# Side-chain changes in a nanobody against a Cytophagales DUF4160 domain-containing protein

Target sequence: MFSSFDGIRIYIYPRDHNPPHFHVYYAEYEALIDIRTLEIIAGNLPGKQAKRVQKWAILLQDELLNEFIRLQQP

Starting nanobody (VHH): EVQLVESGGGLVQAGGSLRLSCAASGFTISTYAVTWYRQAPGKEREWVAAITGNGVTFYADSVKGRFTISRDNSKNTVYLQMNSLKPEDTAVYYCNVLASLEPYSAERYWGQGTQVTVSS

The site on this DUF4160 domain-containing protein combined a helical surface, from Lys51 to Leu65, with a loop running from Ile35 to Glu39. The nanobody's CDR1 and CDR2 formed backbone hydrogen bonds with that loop, while CDR2, CDR3 and framework residue Trp47 covered the helical surface.

All structures and binding effects here were computed, not measured. Numbering is sequential along each chain and follows no antibody scheme. Each design was compared with its parent, the best design up to that point.

## 1. p.Ala106Val

Ala106, in the binder's CDR3, rested against target Leu65. Valine improved predicted binding and was carried forward. It kept the same partner, so its extra methyl groups probably filled the space beside that leucine better.

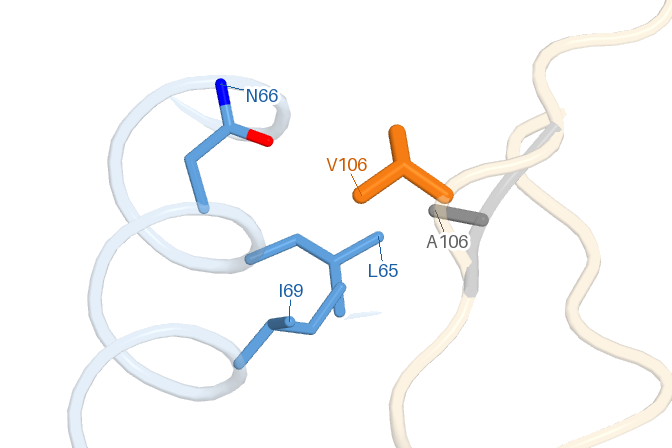
p.Ala106Val, with the old side chain gray, the new one orange, and target Leu65, Asn66 and Ile69 blue. Only one of the repeated predictions is pictured each time, with dashes for its possible hydrogen bonds; only those that persist from model to model count as bonds in the text.

## 2. p.Phe58Leu

In CDR2, Phe58 lay across target Lys51, Gln54, Lys55 and Ile58. The change was predicted to be deleterious and was dropped. Leucine reached the same residues, and binder Trp47, Tyr59 and Asp61 gained contacts with target Lys55, including a salt bridge from the aspartate. In this setting, the broad ring may have covered the helix better.

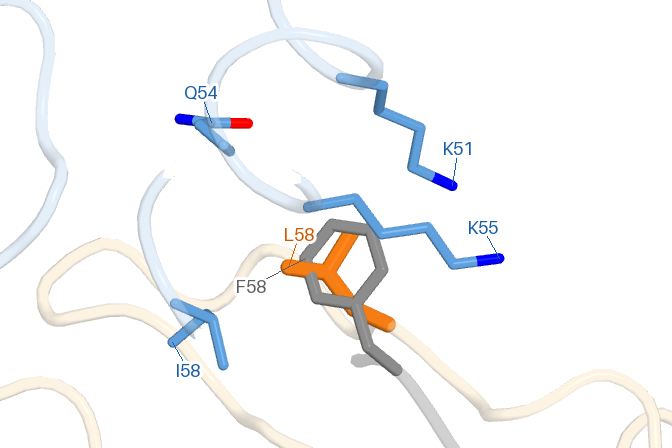
p.Phe58Leu beside target Lys51, Gln54, Lys55 and Ile58.

## 3. p.Thr52Lys

Thr52 of CDR2 only grazed target Thr37, Leu38 and Gln54. Lysine brought a large predicted loss, so threonine stayed. The complex could not be modelled reliably, perhaps because a long, charged side chain had no room between loop and helix.

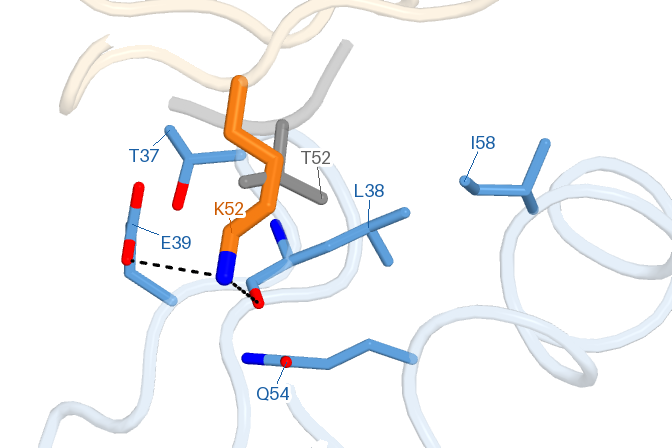
p.Thr52Lys near target Thr37, Leu38, Glu39, Gln54 and Ile58.

## 4. p.Leu98Phe

Near the start of CDR3, Leu98 sat against target Gln61 and Leu65. Predicted binding was sharply reduced, and the parent was kept. No dependable binding orientation emerged. Phenylalanine is also hydrophobic, which suggests a problem with its size or rigid shape.

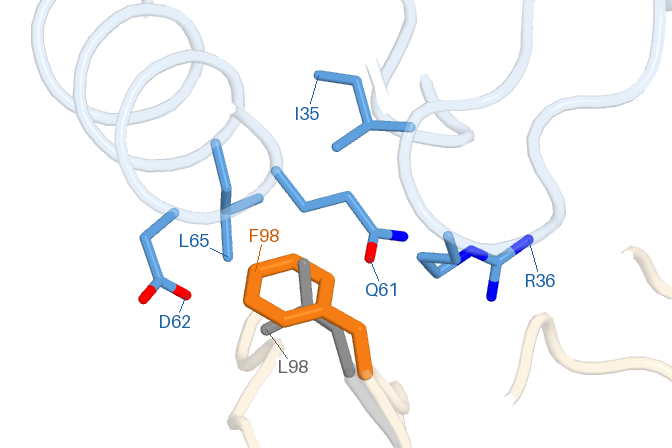
p.Leu98Phe among target Ile35, Arg36, Gln61, Asp62 and Leu65.

## 5. p.Asn54Tyr

Binder Asn54, in CDR2, leaned on target Glu39 and made a backbone hydrogen bond to it. Tyrosine was predicted to be beneficial, and this design became the parent. Both interactions persisted, and the ring plausibly offered more surface to the glutamate's methylene groups.

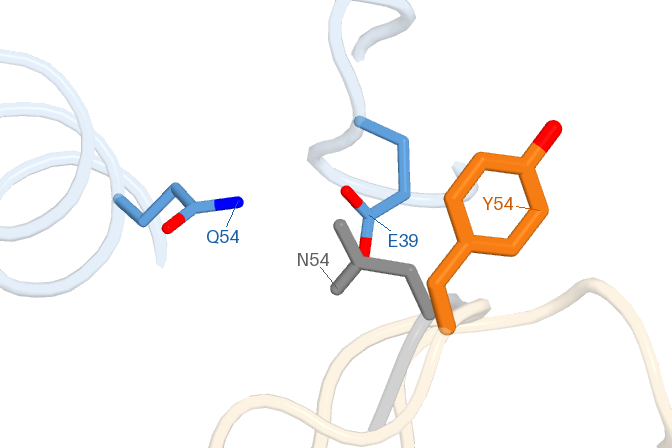
p.Asn54Tyr with target Glu39 and Gln54.

## 6. p.Thr35Val + p.Tyr54Ile + p.Leu98Gly

Thr35 of CDR1 brushed target Ile58, binder Tyr54 engaged target Glu39, and binder Leu98 met target Gln61 and Leu65. Together the changes were predicted to destabilize the complex severely, and none was kept. The nanobody could not be placed with confidence. Removing the leucine side chain was a plausible cause, but the effects could not be separated.

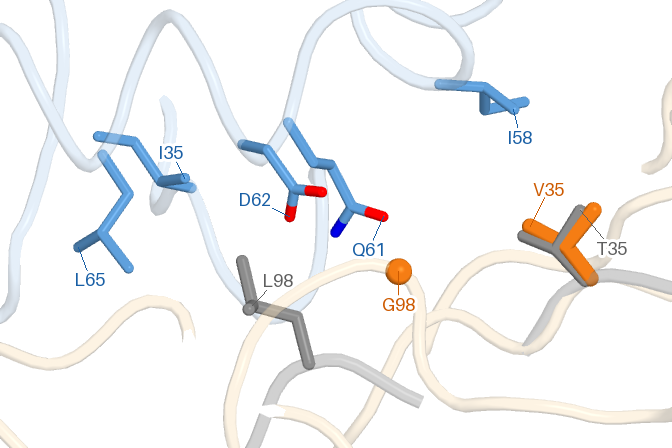
p.Leu98Gly and p.Thr35Val superimposed on the parent's pose, near target Ile35, Ile58, Gln61 and Leu65.

## 7. p.Phe58Leu

With Tyr54 now in the binder, Phe58 still spanned target Lys51, Gln54, Lys55 and Ile58. Leucine again reduced predicted binding and was discarded. Its partners matched those of the ring, pointing to poorer packing against the same surface.

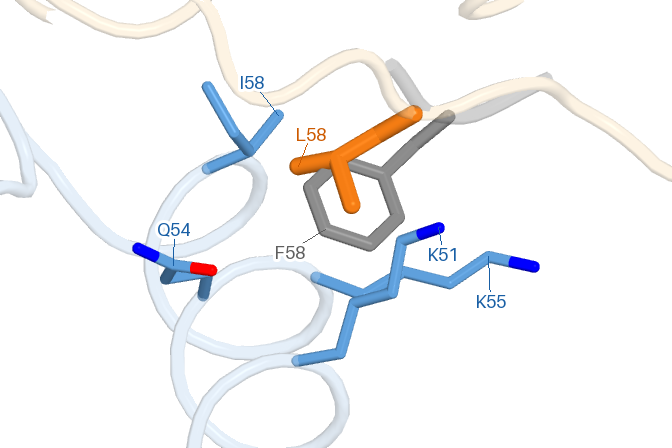
p.Phe58Leu against target Lys51, Gln54, Lys55 and Ile58.

## 8. p.Ser105Thr

Ser105 in CDR3 had no persistent contact with the target. The change was predicted to be neutral, and serine stayed. Threonine found no partner either, so its added methyl group apparently had nothing to contribute.

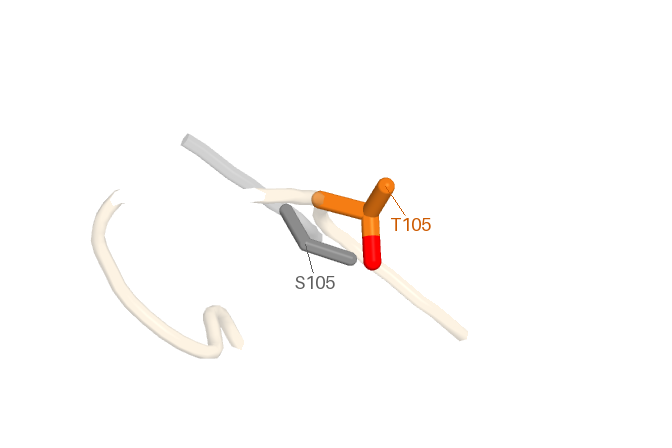
p.Ser105Thr, with no target residue close enough to draw.

## 9. p.Tyr32Arg + p.Tyr54Asp + p.Leu98Ile

Tyr32 of CDR1 lay against target Arg36, binder Tyr54 against target Glu39, and binder Leu98 against target Gln61 and Leu65. The predicted loss was large, and the parent stood. The nanobody adopted a different pose, with Arg32 and Asp54 lacking stable contacts and Ile98 just reaching target Leu59. Like charges at the first two sites may have repelled, though no single change could be blamed.

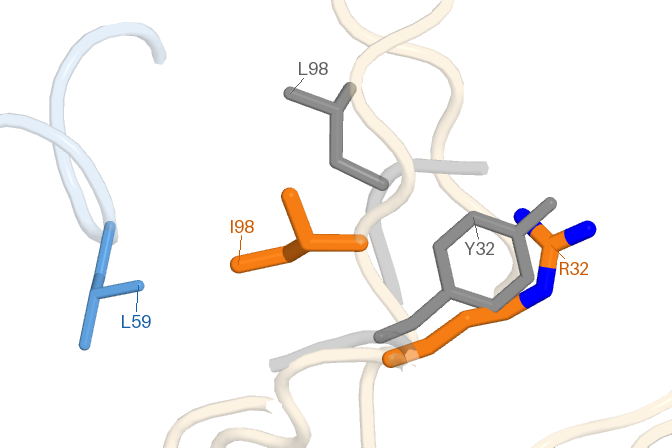
p.Leu98Ile and p.Tyr32Arg with target Leu59, the parent superimposed on the variant's pose.

## 10. p.Ser100Gly

Ser100 in CDR3 hydrogen-bonded to target Arg36. Glycine gave a predicted gain and was retained. It bonded to the same arginine through its backbone, while binder Pro103 gained packing against target Asn18 and Pro20. Glycine's conformational freedom may have let CDR3 settle closer.

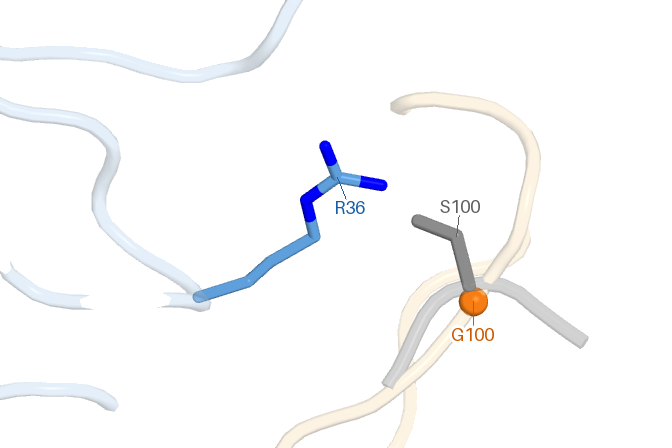
p.Ser100Gly next to target Arg36.

## 11. p.Ser105Thr

In the CDR3 now carrying Gly100, Ser105 still lacked a regular target partner. Predicted binding was essentially unchanged, so the parent remained. Threonine likewise made no lasting contact.

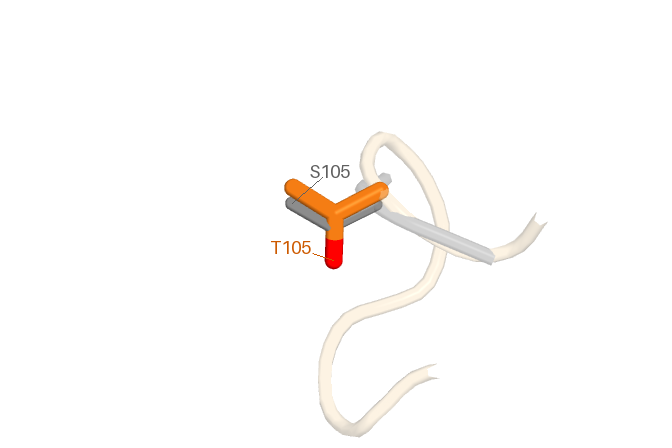
p.Ser105Thr, without any target residue in drawing range.

## 12. p.Phe58Leu

Binder Phe58 continued to cover target Lys51, Gln54, Lys55 and Ile58. The swap was predicted to destabilize the complex and was not adopted. Leucine lost touch with target Ile58, while binder Trp47 picked up that residue and Lys55. Binder Thr52 also traded target Gln54 for Glu39. These adjustments seemingly did not make up for the missing ring.

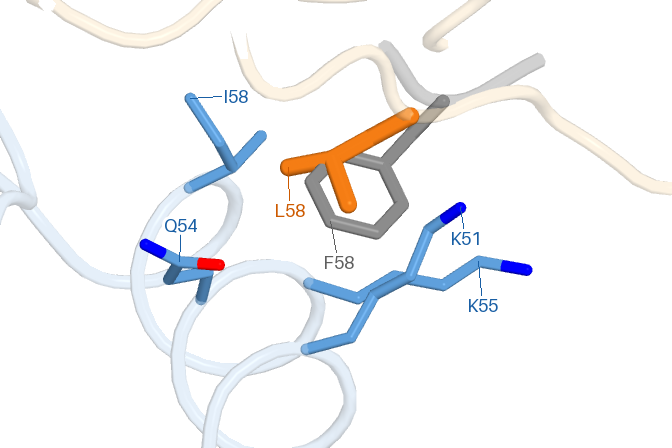
p.Phe58Leu alongside target Lys51, Gln54, Lys55 and Ile58.

## 13. p.Ser30Gly + p.Ala33Leu + p.Phe58Leu

In CDR1, Ser30 had no consistent partner, while Ala33 touched target Leu38 and shared a backbone-to-backbone hydrogen bond with target Arg36. Binder Phe58 lay on target Lys51, Gln54, Lys55 and Ile58. The combination improved predicted binding, and all three changes entered the parent.

Gly30 remained unengaged. Leu33 kept alanine's interactions and also reached target Ile58, while binder Leu58 now contacted target Lys55, Ile58 and Leu59. Binder Trp47 and Thr52 joined the packing around target Ile58, and binder Gly53 gained a backbone hydrogen bond to target Glu39. Contacts from binder Thr52 to target Gln54 and binder Pro103 to target Pro20 disappeared.

A fuller hydrophobic cluster around target Ile58 could explain the gain. Leu33 was never tested alone, however, and Leu58 may have either helped here or carried a cost that was outweighed.

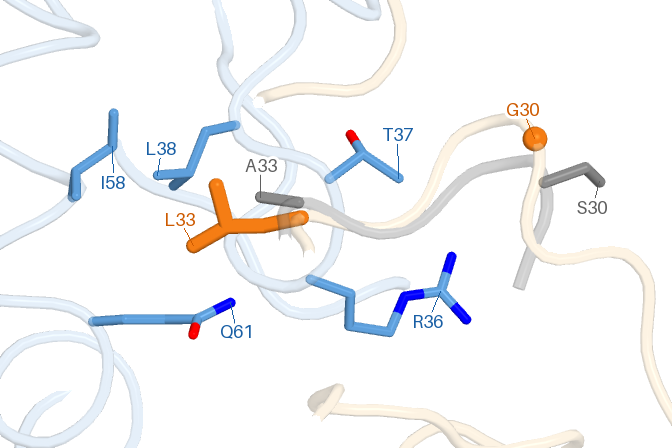
p.Ala33Leu and p.Ser30Gly with target Arg36, Thr37, Leu38, Ile58 and Gln61.

## 14. p.Leu98Asn

Binder Leu98 still nestled against target Gln61 and Leu65. Asparagine was predicted to be strongly deleterious and was rejected. It kept both contacts and added a hydrogen bond to Gln61, while binder Arg108 gained one to target Asn66. However, binder Ala50 left target Ile58, and binder Thr52 and Gly53 lost their bonds to target Glu39. A polar amide was probably a poor substitute in a hydrophobic contact, even with a bonding partner.

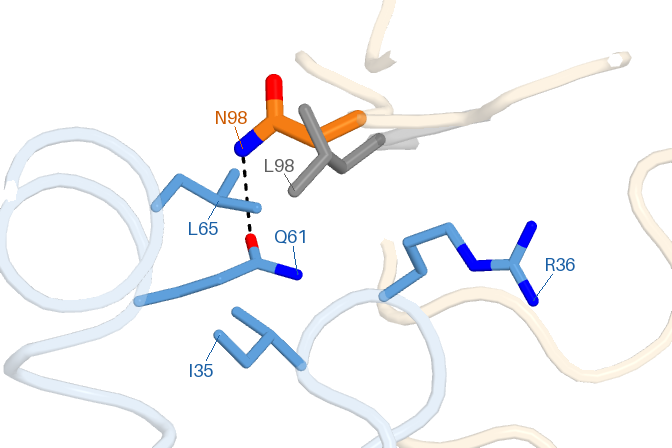
p.Leu98Asn among target Ile35, Arg36, Gln61 and Leu65.

## 15. p.Ser105Thr

Binder Ser105 made no sustained target contact in this parent either. Threonine produced neither a clear predicted gain nor a loss and was left out. It too stayed unengaged.

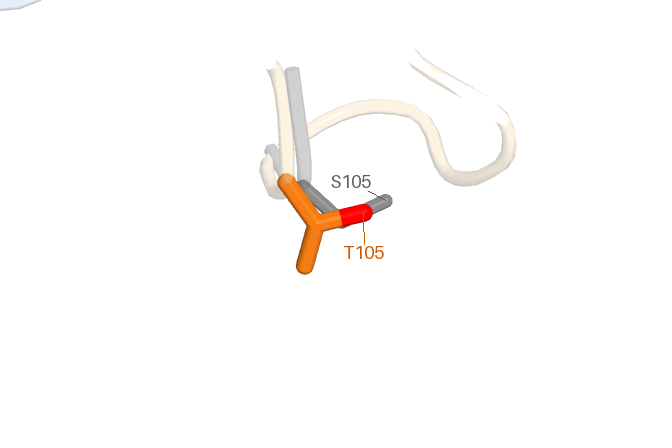
p.Ser105Thr, with no target residue near enough to appear.

## 16. p.Leu98Glu

Glutamate replaced the binder leucine that contacted target Gln61 and Leu65. Predicted binding fell steeply, and leucine was retained. No trustworthy pose was obtained. Burying a charge beside target Leu65 would be costly, and nearby target Asp62 might have added repulsion.

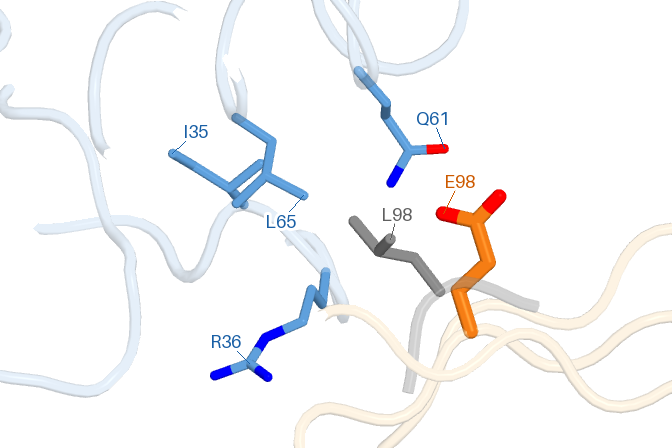
p.Leu98Glu near target Ile35, Arg36, Gln61 and Leu65.

## 17. p.Tyr54Lys

Binder Tyr54 held target Glu39 through packing and a backbone hydrogen bond. Lysine caused a large predicted loss and was not kept. It preserved both interactions but formed no salt bridge.

Elsewhere, binder Tyr32 and Leu33 lost their hold on target Arg36, and Leu33 traded target Ile58 for Thr37. Binder Trp47 gained packing with target Lys55, and binder Thr57 a backbone hydrogen bond to target Lys51. The nanobody appeared to have shifted at CDR1's expense.

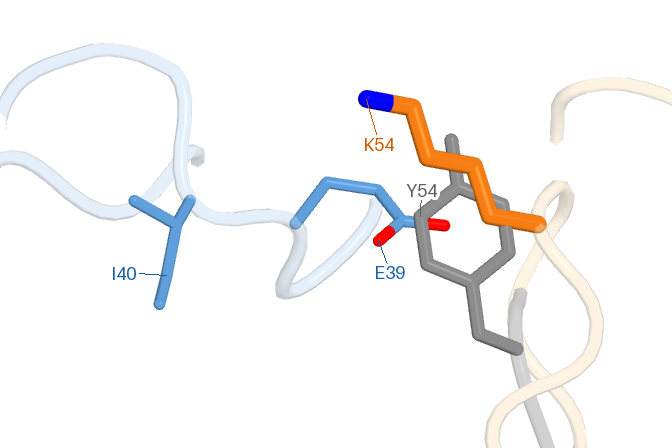
p.Tyr54Lys beside target Glu39 and Ile40.

## 18. p.Tyr54Arg

Arginine replaced the same binder tyrosine at target Glu39. It was predicted to destabilize the complex greatly, so tyrosine stayed. The contacts kept, gained and lost matched those seen with lysine. This suggested that an uncharged ring suited the position better than a flexible cation, despite the neighboring acid.

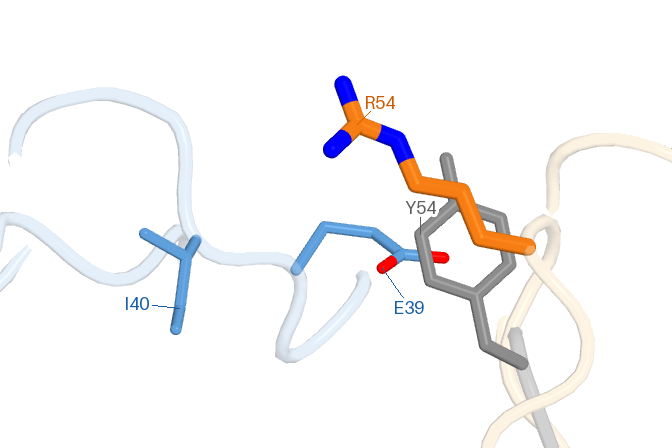
p.Tyr54Arg beside target Glu39 and Ile40.

## 19. p.Pro103Ile

Pro103 in CDR3 touched target Asn18. Isoleucine left predicted binding about the same and was not carried forward. It made a backbone hydrogen bond to Asn18 and packed against target Phe68, Ile69 and Gln72, while binder Thr31 reached target Thr37. These added contacts did not explain the neutral result.

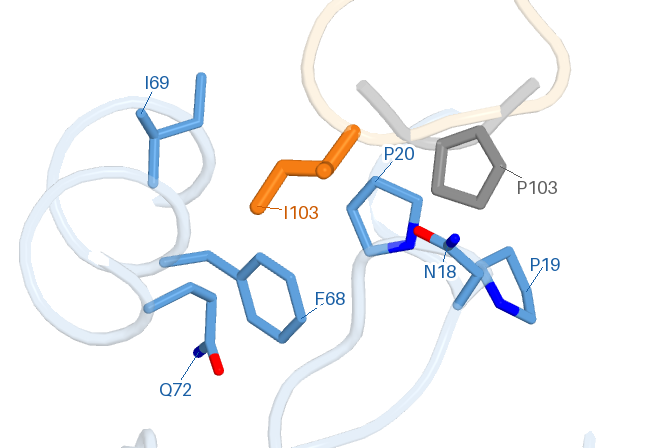
p.Pro103Ile with target Asn18, Pro19, Pro20, Phe68, Ile69 and Gln72.

## What this target wants from a binder

Design 13 was the best overall, carrying p.Ser30Gly + p.Ala33Leu + p.Asn54Tyr + p.Phe58Leu + p.Ser100Gly + p.Ala106Val. Its predicted binding was greatly improved over the start, and its interface was modelled with confidence.

Final sequence: EVQLVESGGGLVQAGGSLRLSCAASGFTIGTYLVTWYRQAPGKEREWVAAITGYGVTLYADSVKGRFTISRDNSKNTVYLQMNSLKPEDTAVYYCNVLAGLEPYSVERYWGQGTQVTVSS

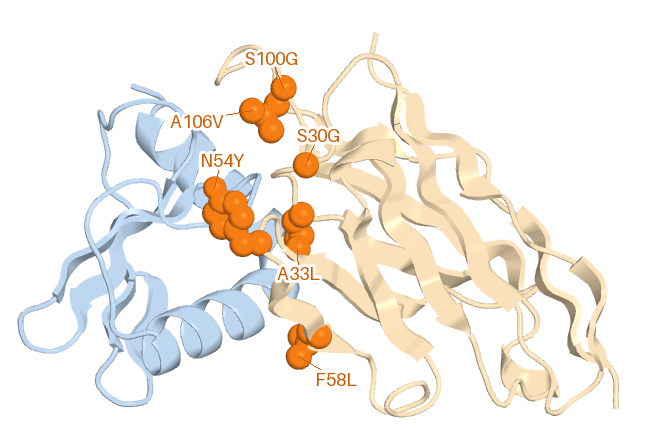
The final complex, with the target pale blue, the binder pale orange, and side chains differing from the start as orange spheres.

The predictions favored hydrophobic cover over two helical patches. Binder Leu33, Trp47, Ala50, Thr52 and Leu58 surrounded target Ile58, while binder Leu98 and Val106 covered target Leu65. Alongside, binder Arg108 supplied a hydrogen bond to target Gln61 and a salt bridge to target Asp62.

At the target's loop, they favored mainly backbone hydrogen bonds, from binder Leu33 and Gly100 to target Arg36 and from binder Gly53 and Tyr54 to target Glu39. The preferred binder residues were aromatic tyrosine at 54, aliphatic leucine at 98, flexible glycine at 100 and valine at 106. Leucine at 58 was favored only together with Gly30 and Leu33, and the changes tried at 103 and 105 made little difference.

The predictions argued against lysine at binder position 52, a positive charge at 54, and an aromatic, polar or charged replacement for Leu98.